Mutating a nanobody against a cystatin domain-containing protein

The target is a cystatin domain-containing protein from Pentapetalae, possibly one domain of it: MESGDTGGVTVHSAILIKAKERYLTGGHEPGWKAVPTNDPEVQDAANHAVKSIQKRSNSLSPYELLEVLLAKAKVIEDYARFELLVKLRRGIKEEKFRVEVNKYIEGKFFLNQFEQDHS

The starting nanobody, numbered sequentially along its chain like the target: QWQLVESGGGLVQAGGSLRLSCTASGFTVSKAFMGWYRQTAGNEREWVAFISTFGDTIYADSVEGRFTISRDNAKNTVYLQMNSLKPEDTAVYYCAARRPFASDDDPDYYWGQGTPVTVSS

Folding the sequences together gives this model.
């Protein structure tokens, strides 16, 4: 019946629980919350998005993550969802993208969608 | 207006295969984040597989290597090919769709009514 001792709350990912607690502790109703752009999970989500965009690109010039400009996050049951505005360099060009990235309880990241931001 | 209709569920012996279909109306499947969840009695829904708007896929660990999500844009349909089925795969399977970058005014997912799958030993 009970799970073995594998690190406390091993039935639930500590990372997802921490993200949920952090995003809900502001006393606000559930929903999107602004998060610091230097948050380690935000940086991880952004790096995953850049790698995914690179894999879809026909460009010989690799994309580099220069900066996360804006970040917000929402916790949904078993995963955290990030919406980020990122600045990338490709060759000599700087481009901005809006990206939506999920982080699942198993620790996997997944890029749902990206679109270029021309603002 | 977004609607999803699942089909293809049924009874199959362990080791067998089924292909589930999810036909969408009111939107184009390639412009949505699409996937499959499943639910056993008395439990919460658990995610199974997703496909991004640009065709990348991700699977839950319990089904990776056995299940394949795909889509046919001409038929506006998403599929779940389930191979090497186990009794533990017995569940009601639900198609789910999400508009990327959706506001808080939109539901997180639109759901179909579900299609039951029973895997007998």
């Amino acid at each position: 019946m009970e799970s073995g001792d594998t690190g406390g709350v091993t039935v639930h990912s500590a990372i997802l629980i921490k993200a949920k607690e952090r995003y809900l502790t502001g006393g606000h109703e559930p929903g999107w919350k602004a998060v610091p752009t230097n948050d380690p999970e935000v940086q991880d989500a952004a790096n995953h998005a850049v790698k995914s965009i690179q894999k879809r690109s026909n460009s010989l010039s690799p994309y580099e993550l220069l900066e996360v400009l804006l970040a917000k996050a929402k916790v949904i049951e078993d995963y955290a969802r990030f919406e980020l505005l990122v600045k990338l360099r490709r060759g000599i060009k700087e481009e901005k993208f809006r990206v939506e990235v999920n982080k699942y309880i198993e620790g996997k990241f997944f890029l749902n969608q990206f679109e270029q931001d021309h603002s | 207006q977004w609607q999803l209709v699942e089909s293809g569920g049924g009874l199959v012996q362990a080791g067998g295969s089924l292909r589930l279909s999810c036909t969408a109306s009111g939107f184009t499947v390639s412009k949505a984040f699409m996937g499959w969840y499943r639910q056993t009695a008395g439990n919460e829904r658990e995610w199974v597989a997703f496909i991004s708007t640009f065709g990348d896929t991700i699977y839950a660990d319990s089904v990776e290597g056995r299940f394949t999500i795909s889509r046919d844009n001409a038929k506006n349909t998403v599929y779940l090919q389930m191979n090497s089925l186990k009794p533990e795969d017995t569940a009601v399977y639900y198609c789910a769709a999400r508009r990327p970058f959706a506001s808080d005014d939109d539901p997180d997912y639109y759901w179909g009514q579900g299609t039951p799958v029973t895997v007998s030993s």

Every structure and binding outcome described here is a computational prediction, not a measurement.

1. Q: The first candidate changes the binder's phenylalanine 33 to leucine in CDR1 and phenylalanine 54 to tyrosine in CDR2. Phe33 rests on target Phe110 and Asn112, while Phe54 meets Arg56 and the stretch from Leu111 to Phe114. How does it compare with the starting design?

A: It is predicted to bind better and becomes the parent for subsequent mutations. Leu33 touches only Asn112. Tyr54 leaves Leu111 and Asn112 but gains hydrogen bonds to Gln113 and the Phe114 backbone. Its hydroxyl may help, though neither mutation can be credited separately.

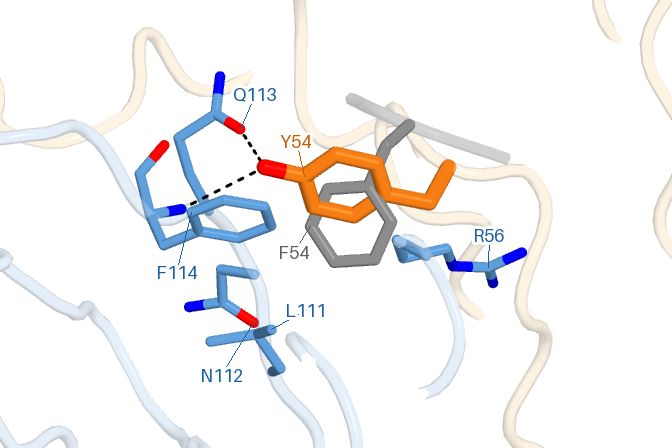
Phenylalanine 54 to tyrosine, with the old side chain gray, the new one orange, and target Arg56 and Leu111 to Phe114 blue. Each close-up shows one of several predicted models, with close polar atoms joined by dashes; some don't hold up in repeat predictions, and the text doesn't count them.

2. Q: In CDR3, Asp108 forms salt bridges with target Lys74 and Arg81. What follows from mutating aspartate 108 to arginine?

A: A large predicted loss, so the parent stays. Arg108 finds no stable contact, and binder Tyr37 loses its hydrogen bond to target Tyr79. The lysine and arginine that attract a carboxylate probably repel the new positive charge.

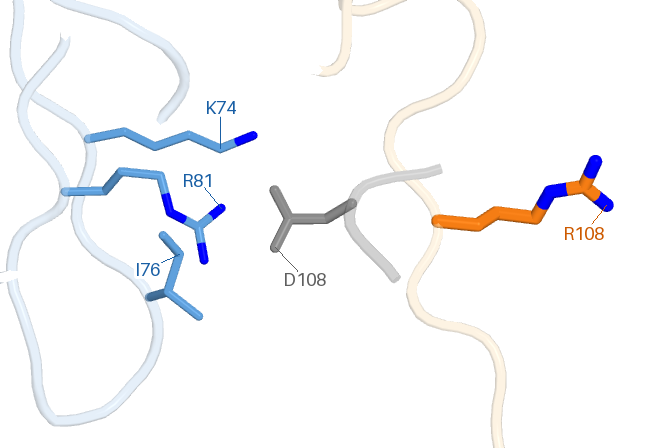
Aspartate 108 to arginine, beside target Lys74, Ile76 and Arg81.

3. Q: Its CDR3 neighbor Tyr109 hydrogen-bonds to target Tyr79 and Arg81. How does tyrosine 109 to valine fare?

A: The candidate is predicted to bind worse. Val109 has no lasting hold on the target, and binder Leu33 slips off target Asn112. Valine is short and nonpolar, so it presumably can neither reach nor bond to the tyrosine's partners.

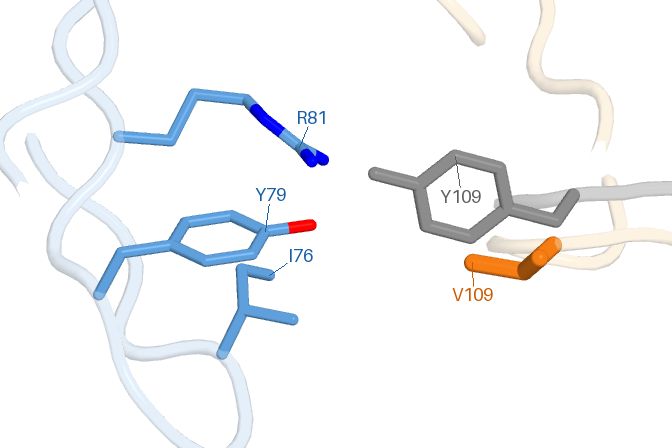
Tyrosine 109 to valine, with target Ile76, Tyr79 and Arg81.

4. Q: At the same position, facing target Tyr79 and Arg81, what about tyrosine 109 to threonine?

A: This is a far poorer predicted binder. Thr109 makes no steady contact. Binder Arg98 gains contact with Tyr79 but loses its salt bridge to target Glu100, while binder Leu33 and Tyr37 release target Asn112 and Tyr79. A hydroxyl so close to the backbone probably cannot span the gap.

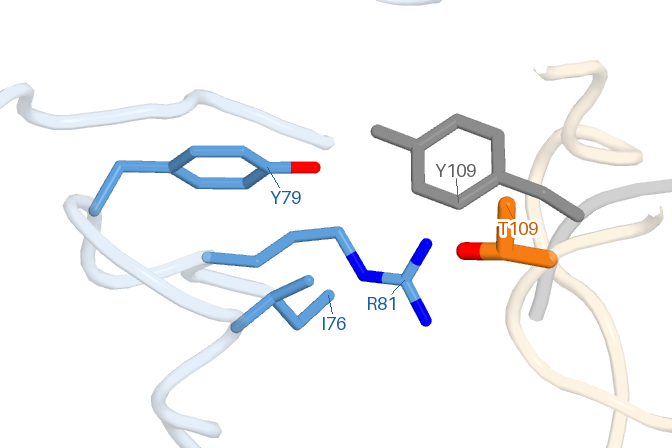
Tyrosine 109 to threonine, near target Ile76, Tyr79 and Arg81.

5. Q: This candidate pairs isoleucine 58 to leucine in CDR2 with tyrosine 109 to phenylalanine. Ile58 nestles against target Tyr104, Lys108 and Phe110, and Tyr109 bonds to target Tyr79 and Arg81. What is the result?

A: It is predicted to bind much more weakly. Leu58 loses Lys108, and Phe109, lacking the hydroxyl, only grazes Tyr79. The missing hydrogen bonds, the altered branching at position 58, or both could be responsible.

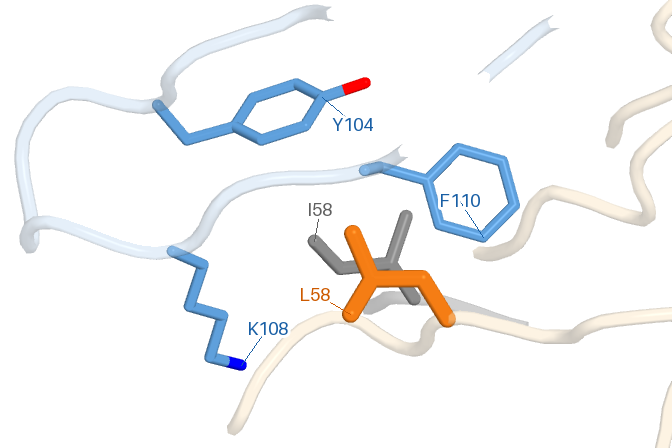
Isoleucine 58 to leucine, against target Tyr104, Lys108 and Phe110.

6. Q: In CDR1, Leu33 leans on target Asn112. What does leucine 33 to tryptophan do?

A: The candidate is far inferior by the score. Trp33 still touches Asn112, so its own contacts do not explain the drop. Elsewhere, binder Tyr37 and Asp108 lose their bonds to target Tyr79 and Arg81, although binder Asp104 gains one to target Trp32. The bulky ring may shift how the nanobody sits.

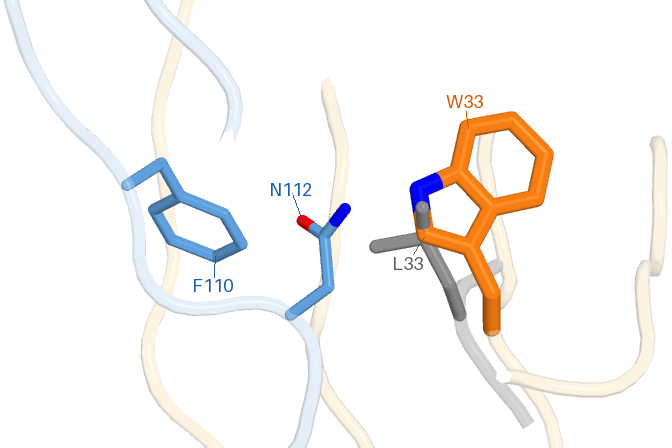
Leucine 33 to tryptophan, with target Phe110 and Asn112.

7. Q: Starting again from Leu33 against target Asn112, what happens with leucine 33 to glycine?

A: It is predicted to bind worse. Without a side chain, position 33 loses its contact. Among other rearrangements, the bonds from binder Tyr37 and Asp108 to target Tyr79 and Arg81 again disappear. Taken with tryptophan, this suggests that an intermediate size suits the site.

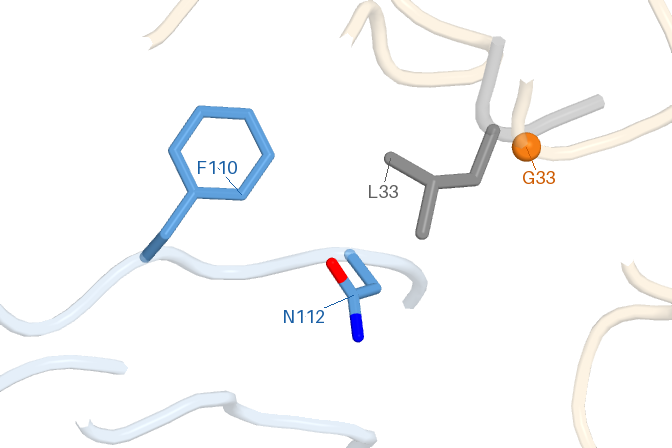
Leucine 33 to glycine, beside target Phe110 and Asn112.

8. Q: Back in CDR3, where Tyr109 bonds to target Tyr79 and Arg81, how does tyrosine 109 to tryptophan compare?

A: It gives a predicted loss. Trp109 only brushes those residues, and the hydrogen bonds vanish. A large aromatic ring is apparently not enough, and the site likely rewards a hydroxyl held where tyrosine puts it.

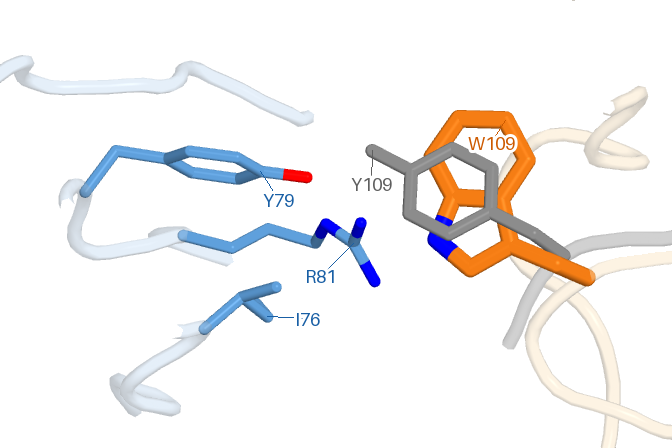
Tyrosine 109 to tryptophan, facing target Ile76, Tyr79 and Arg81.

9. Q: The parent's Asp108 pairs with target Lys74 and Arg81. What is the effect of aspartate 108 to serine?

A: The candidate is predicted to bind more weakly. Ser108 has no stable partner, and binder Thr53 loses its hydrogen bond to target Gln113. The penalty is milder than with arginine, plausibly because serine removes attraction without adding repulsion.

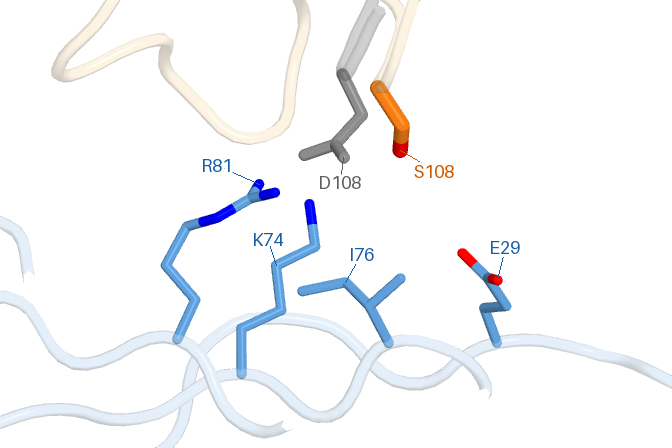
Aspartate 108 to serine, with target Glu29, Lys74, Ile76 and Arg81.

10. Q: Phenylalanine 101 to valine comes together with tyrosine 109 to asparagine, both in CDR3. Phe101 lies across target Glu83, Arg98 to Glu100, and Gln113 to Glu115, with its backbone bonded to Glu100. Tyr109 bonds to target Tyr79 and Arg81. How does the pair fare?

A: The candidate is far inferior by the score. Its placement on the target is too uncertain for new contacts to be described. Shrinking both aromatic residues may strip CDR3 of much of its contact surface, but their shares cannot be separated.

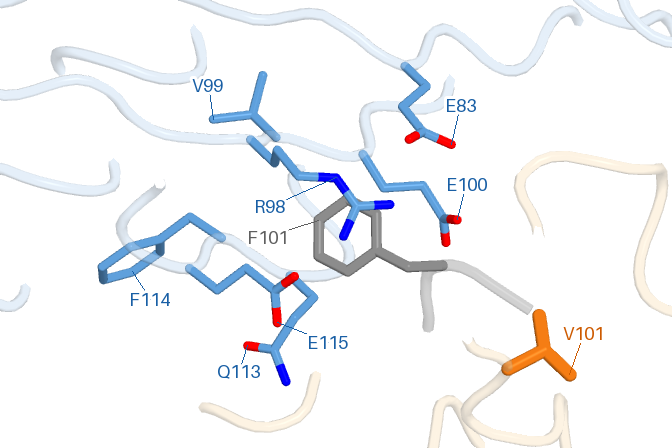
Phenylalanine 101 to valine, overlaid on the parent's pose, among target Glu83, Arg98 to Glu100, and Gln113 to Glu115.

11. Q: In CDR2, Ser52 touches target Phe110. What comes of serine 52 to asparagine?

A: A predicted gain, and this candidate becomes the parent. Asn52 keeps Phe110, adds contact with target Asn112 and hydrogen-bonds to the backbone of target Leu111. Its amide seems to reach a backbone group on this strand that the shorter serine cannot.

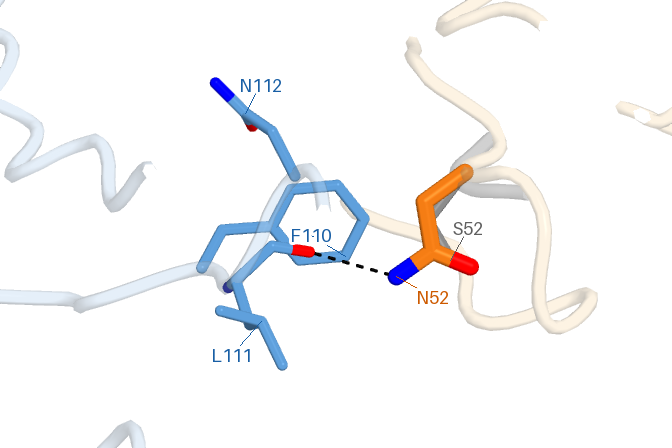
Serine 52 to asparagine, along target Phe110, Leu111 and Asn112.

12. Q: Ile58 in CDR2 still meets target Tyr104, Lys108 and Phe110. How does isoleucine 58 to tyrosine do?

A: It is predicted to bind far worse. Tyr58 touches the same residues, so the local contacts offer no clear explanation. Binder Asp56 and Asp108 lose salt bridges to target Lys55 and Lys74, respectively, hinting that the larger ring displaces other parts of the interface.

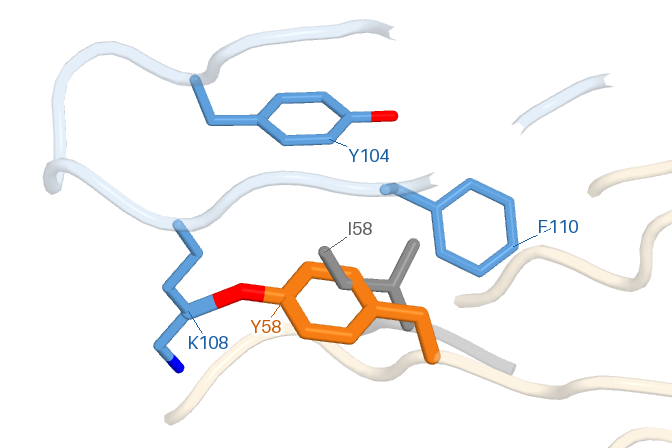
Isoleucine 58 to tyrosine, with target Tyr104, Lys108 and Phe110.

13. Q: Tyr54 in CDR2 lies against target Arg56, Gln113 and Phe114, hydrogen-bonding to Gln113 and the Phe114 backbone. What about tyrosine 54 to valine?

A: The result is a poorer predicted binder. Val54 retains only Arg56, and binder Asn52 loses contact with target Asn112. Valine probably lacks both the length and the polar tip to link the target's helix at Arg56 with the nearby strand.

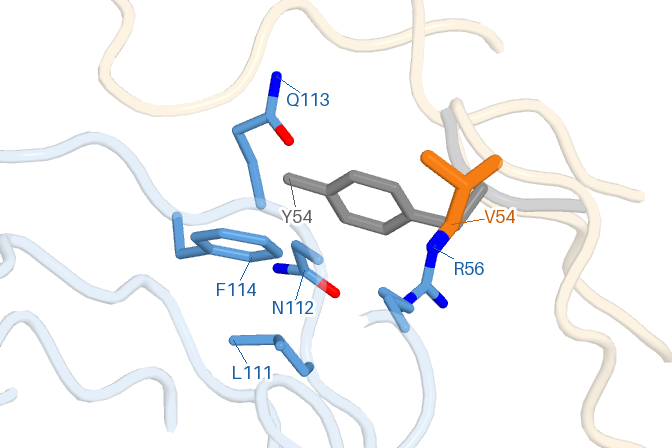
Tyrosine 54 to valine, beside target Arg56 and Leu111 to Phe114.

14. Q: The parent's Asn52 touches target Phe110 and Asn112 and bonds to the Leu111 backbone. What does asparagine 52 to glutamine bring?

A: A large predicted loss. Gln52 still touches Phe110 and Asn112, but the backbone hydrogen bond is gone, as is the salt bridge from binder Asp56 to target Lys55. The extra methylene likely carries the amide out of bonding position.

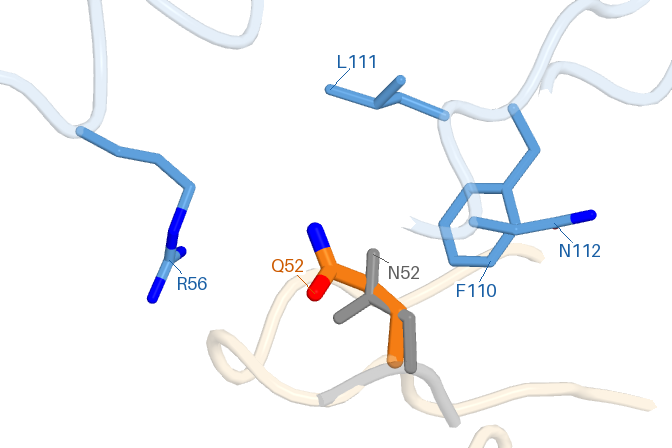
Asparagine 52 to glutamine, near target Arg56, Phe110, Leu111 and Asn112.

15. Q: Phe50 in CDR2 rests against target Tyr104. How does phenylalanine 50 to valine compare with the parent?

A: It is predicted to bind more tightly and takes over as parent. Val50 contacts target Phe110 instead, while binder Trp47 and Ile58 still cover Tyr104. The smaller hydrophobic side chain may fit more easily, though the exchange of contacts alone does not explain the gain.

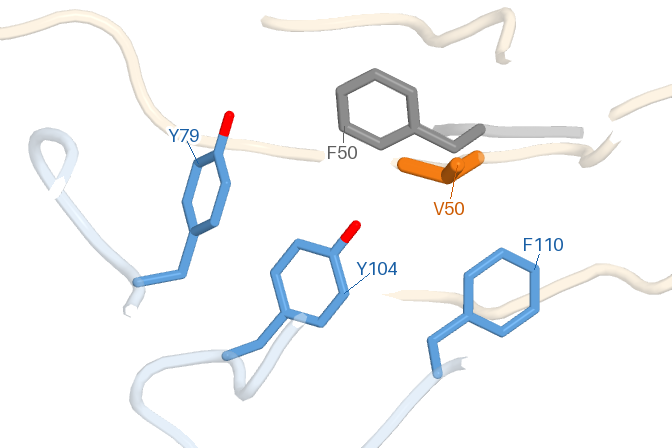
Phenylalanine 50 to valine, with target Tyr79, Tyr104 and Phe110.

16. Q: Binder Asp56, in CDR2, forms a salt bridge with target Arg56 and touches target Phe110. What follows from aspartate 56 to glycine?

A: The candidate is predicted to bind much worse, and the parent stands. Gly56 loses the salt bridge and scarcely reaches Phe110. Losing the charge pair is the likely cause, and glycine may also loosen the loop.

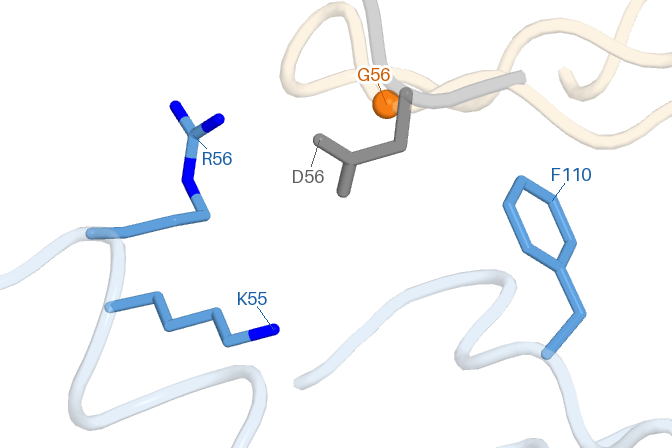
Aspartate 56 to glycine, facing target Lys55, Arg56 and Phe110.

The best design overall is candidate 15, which carries phenylalanine 33 to leucine, phenylalanine 50 to valine, serine 52 to asparagine and phenylalanine 54 to tyrosine. It is predicted to bind far better than the start, and its interface is modelled with confidence.

Its sequence is: QWQLVESGGGLVQAGGSLRLSCTASGFTVSKALMGWYRQTAGNEREWVAVINTYGDTIYADSVEGRFTISRDNAKNTVYLQMNSLKPEDTAVYYCAARRPFASDDDPDYYWGQGTPVTVSS

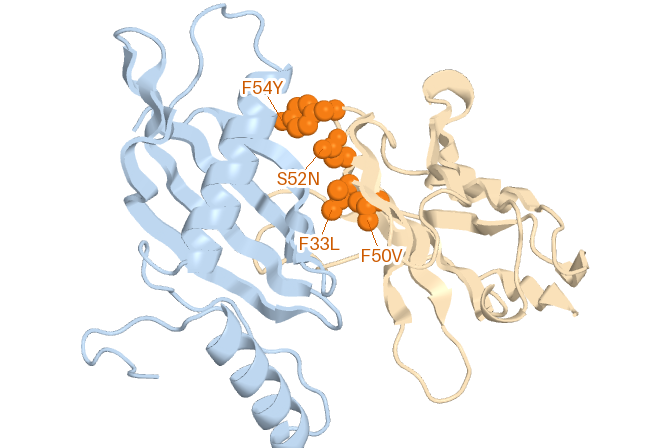
The final complex, with the target pale blue, the binder pale orange and the side chains that differ from the start as orange spheres.

Against the target's strand from Phe110 to Phe114, the predictions favor compact hydrophobic side chains, namely binder Leu33, Val50 and Ile58. Beside them they favor well-placed polar groups: Asn52 and Tyr54 to bond to the target's backbone, and Asp56 to pair with target Arg56. In CDR3 they favor a negative charge at 108, opposite target Lys74 and Arg81, and tyrosine at 109 to reach target Tyr79 and Arg81. Binder Phe101 covers a broad patch and looks worth keeping, although it is never mutated alone.

The predictions disfavor large rings such as tryptophan at 33 or tyrosine at 58, glycine at 33 or 56, a longer amide at 52 and valine at 54. They also disfavor removing or, especially, reversing the charge at 108, and every candidate that replaces Tyr109.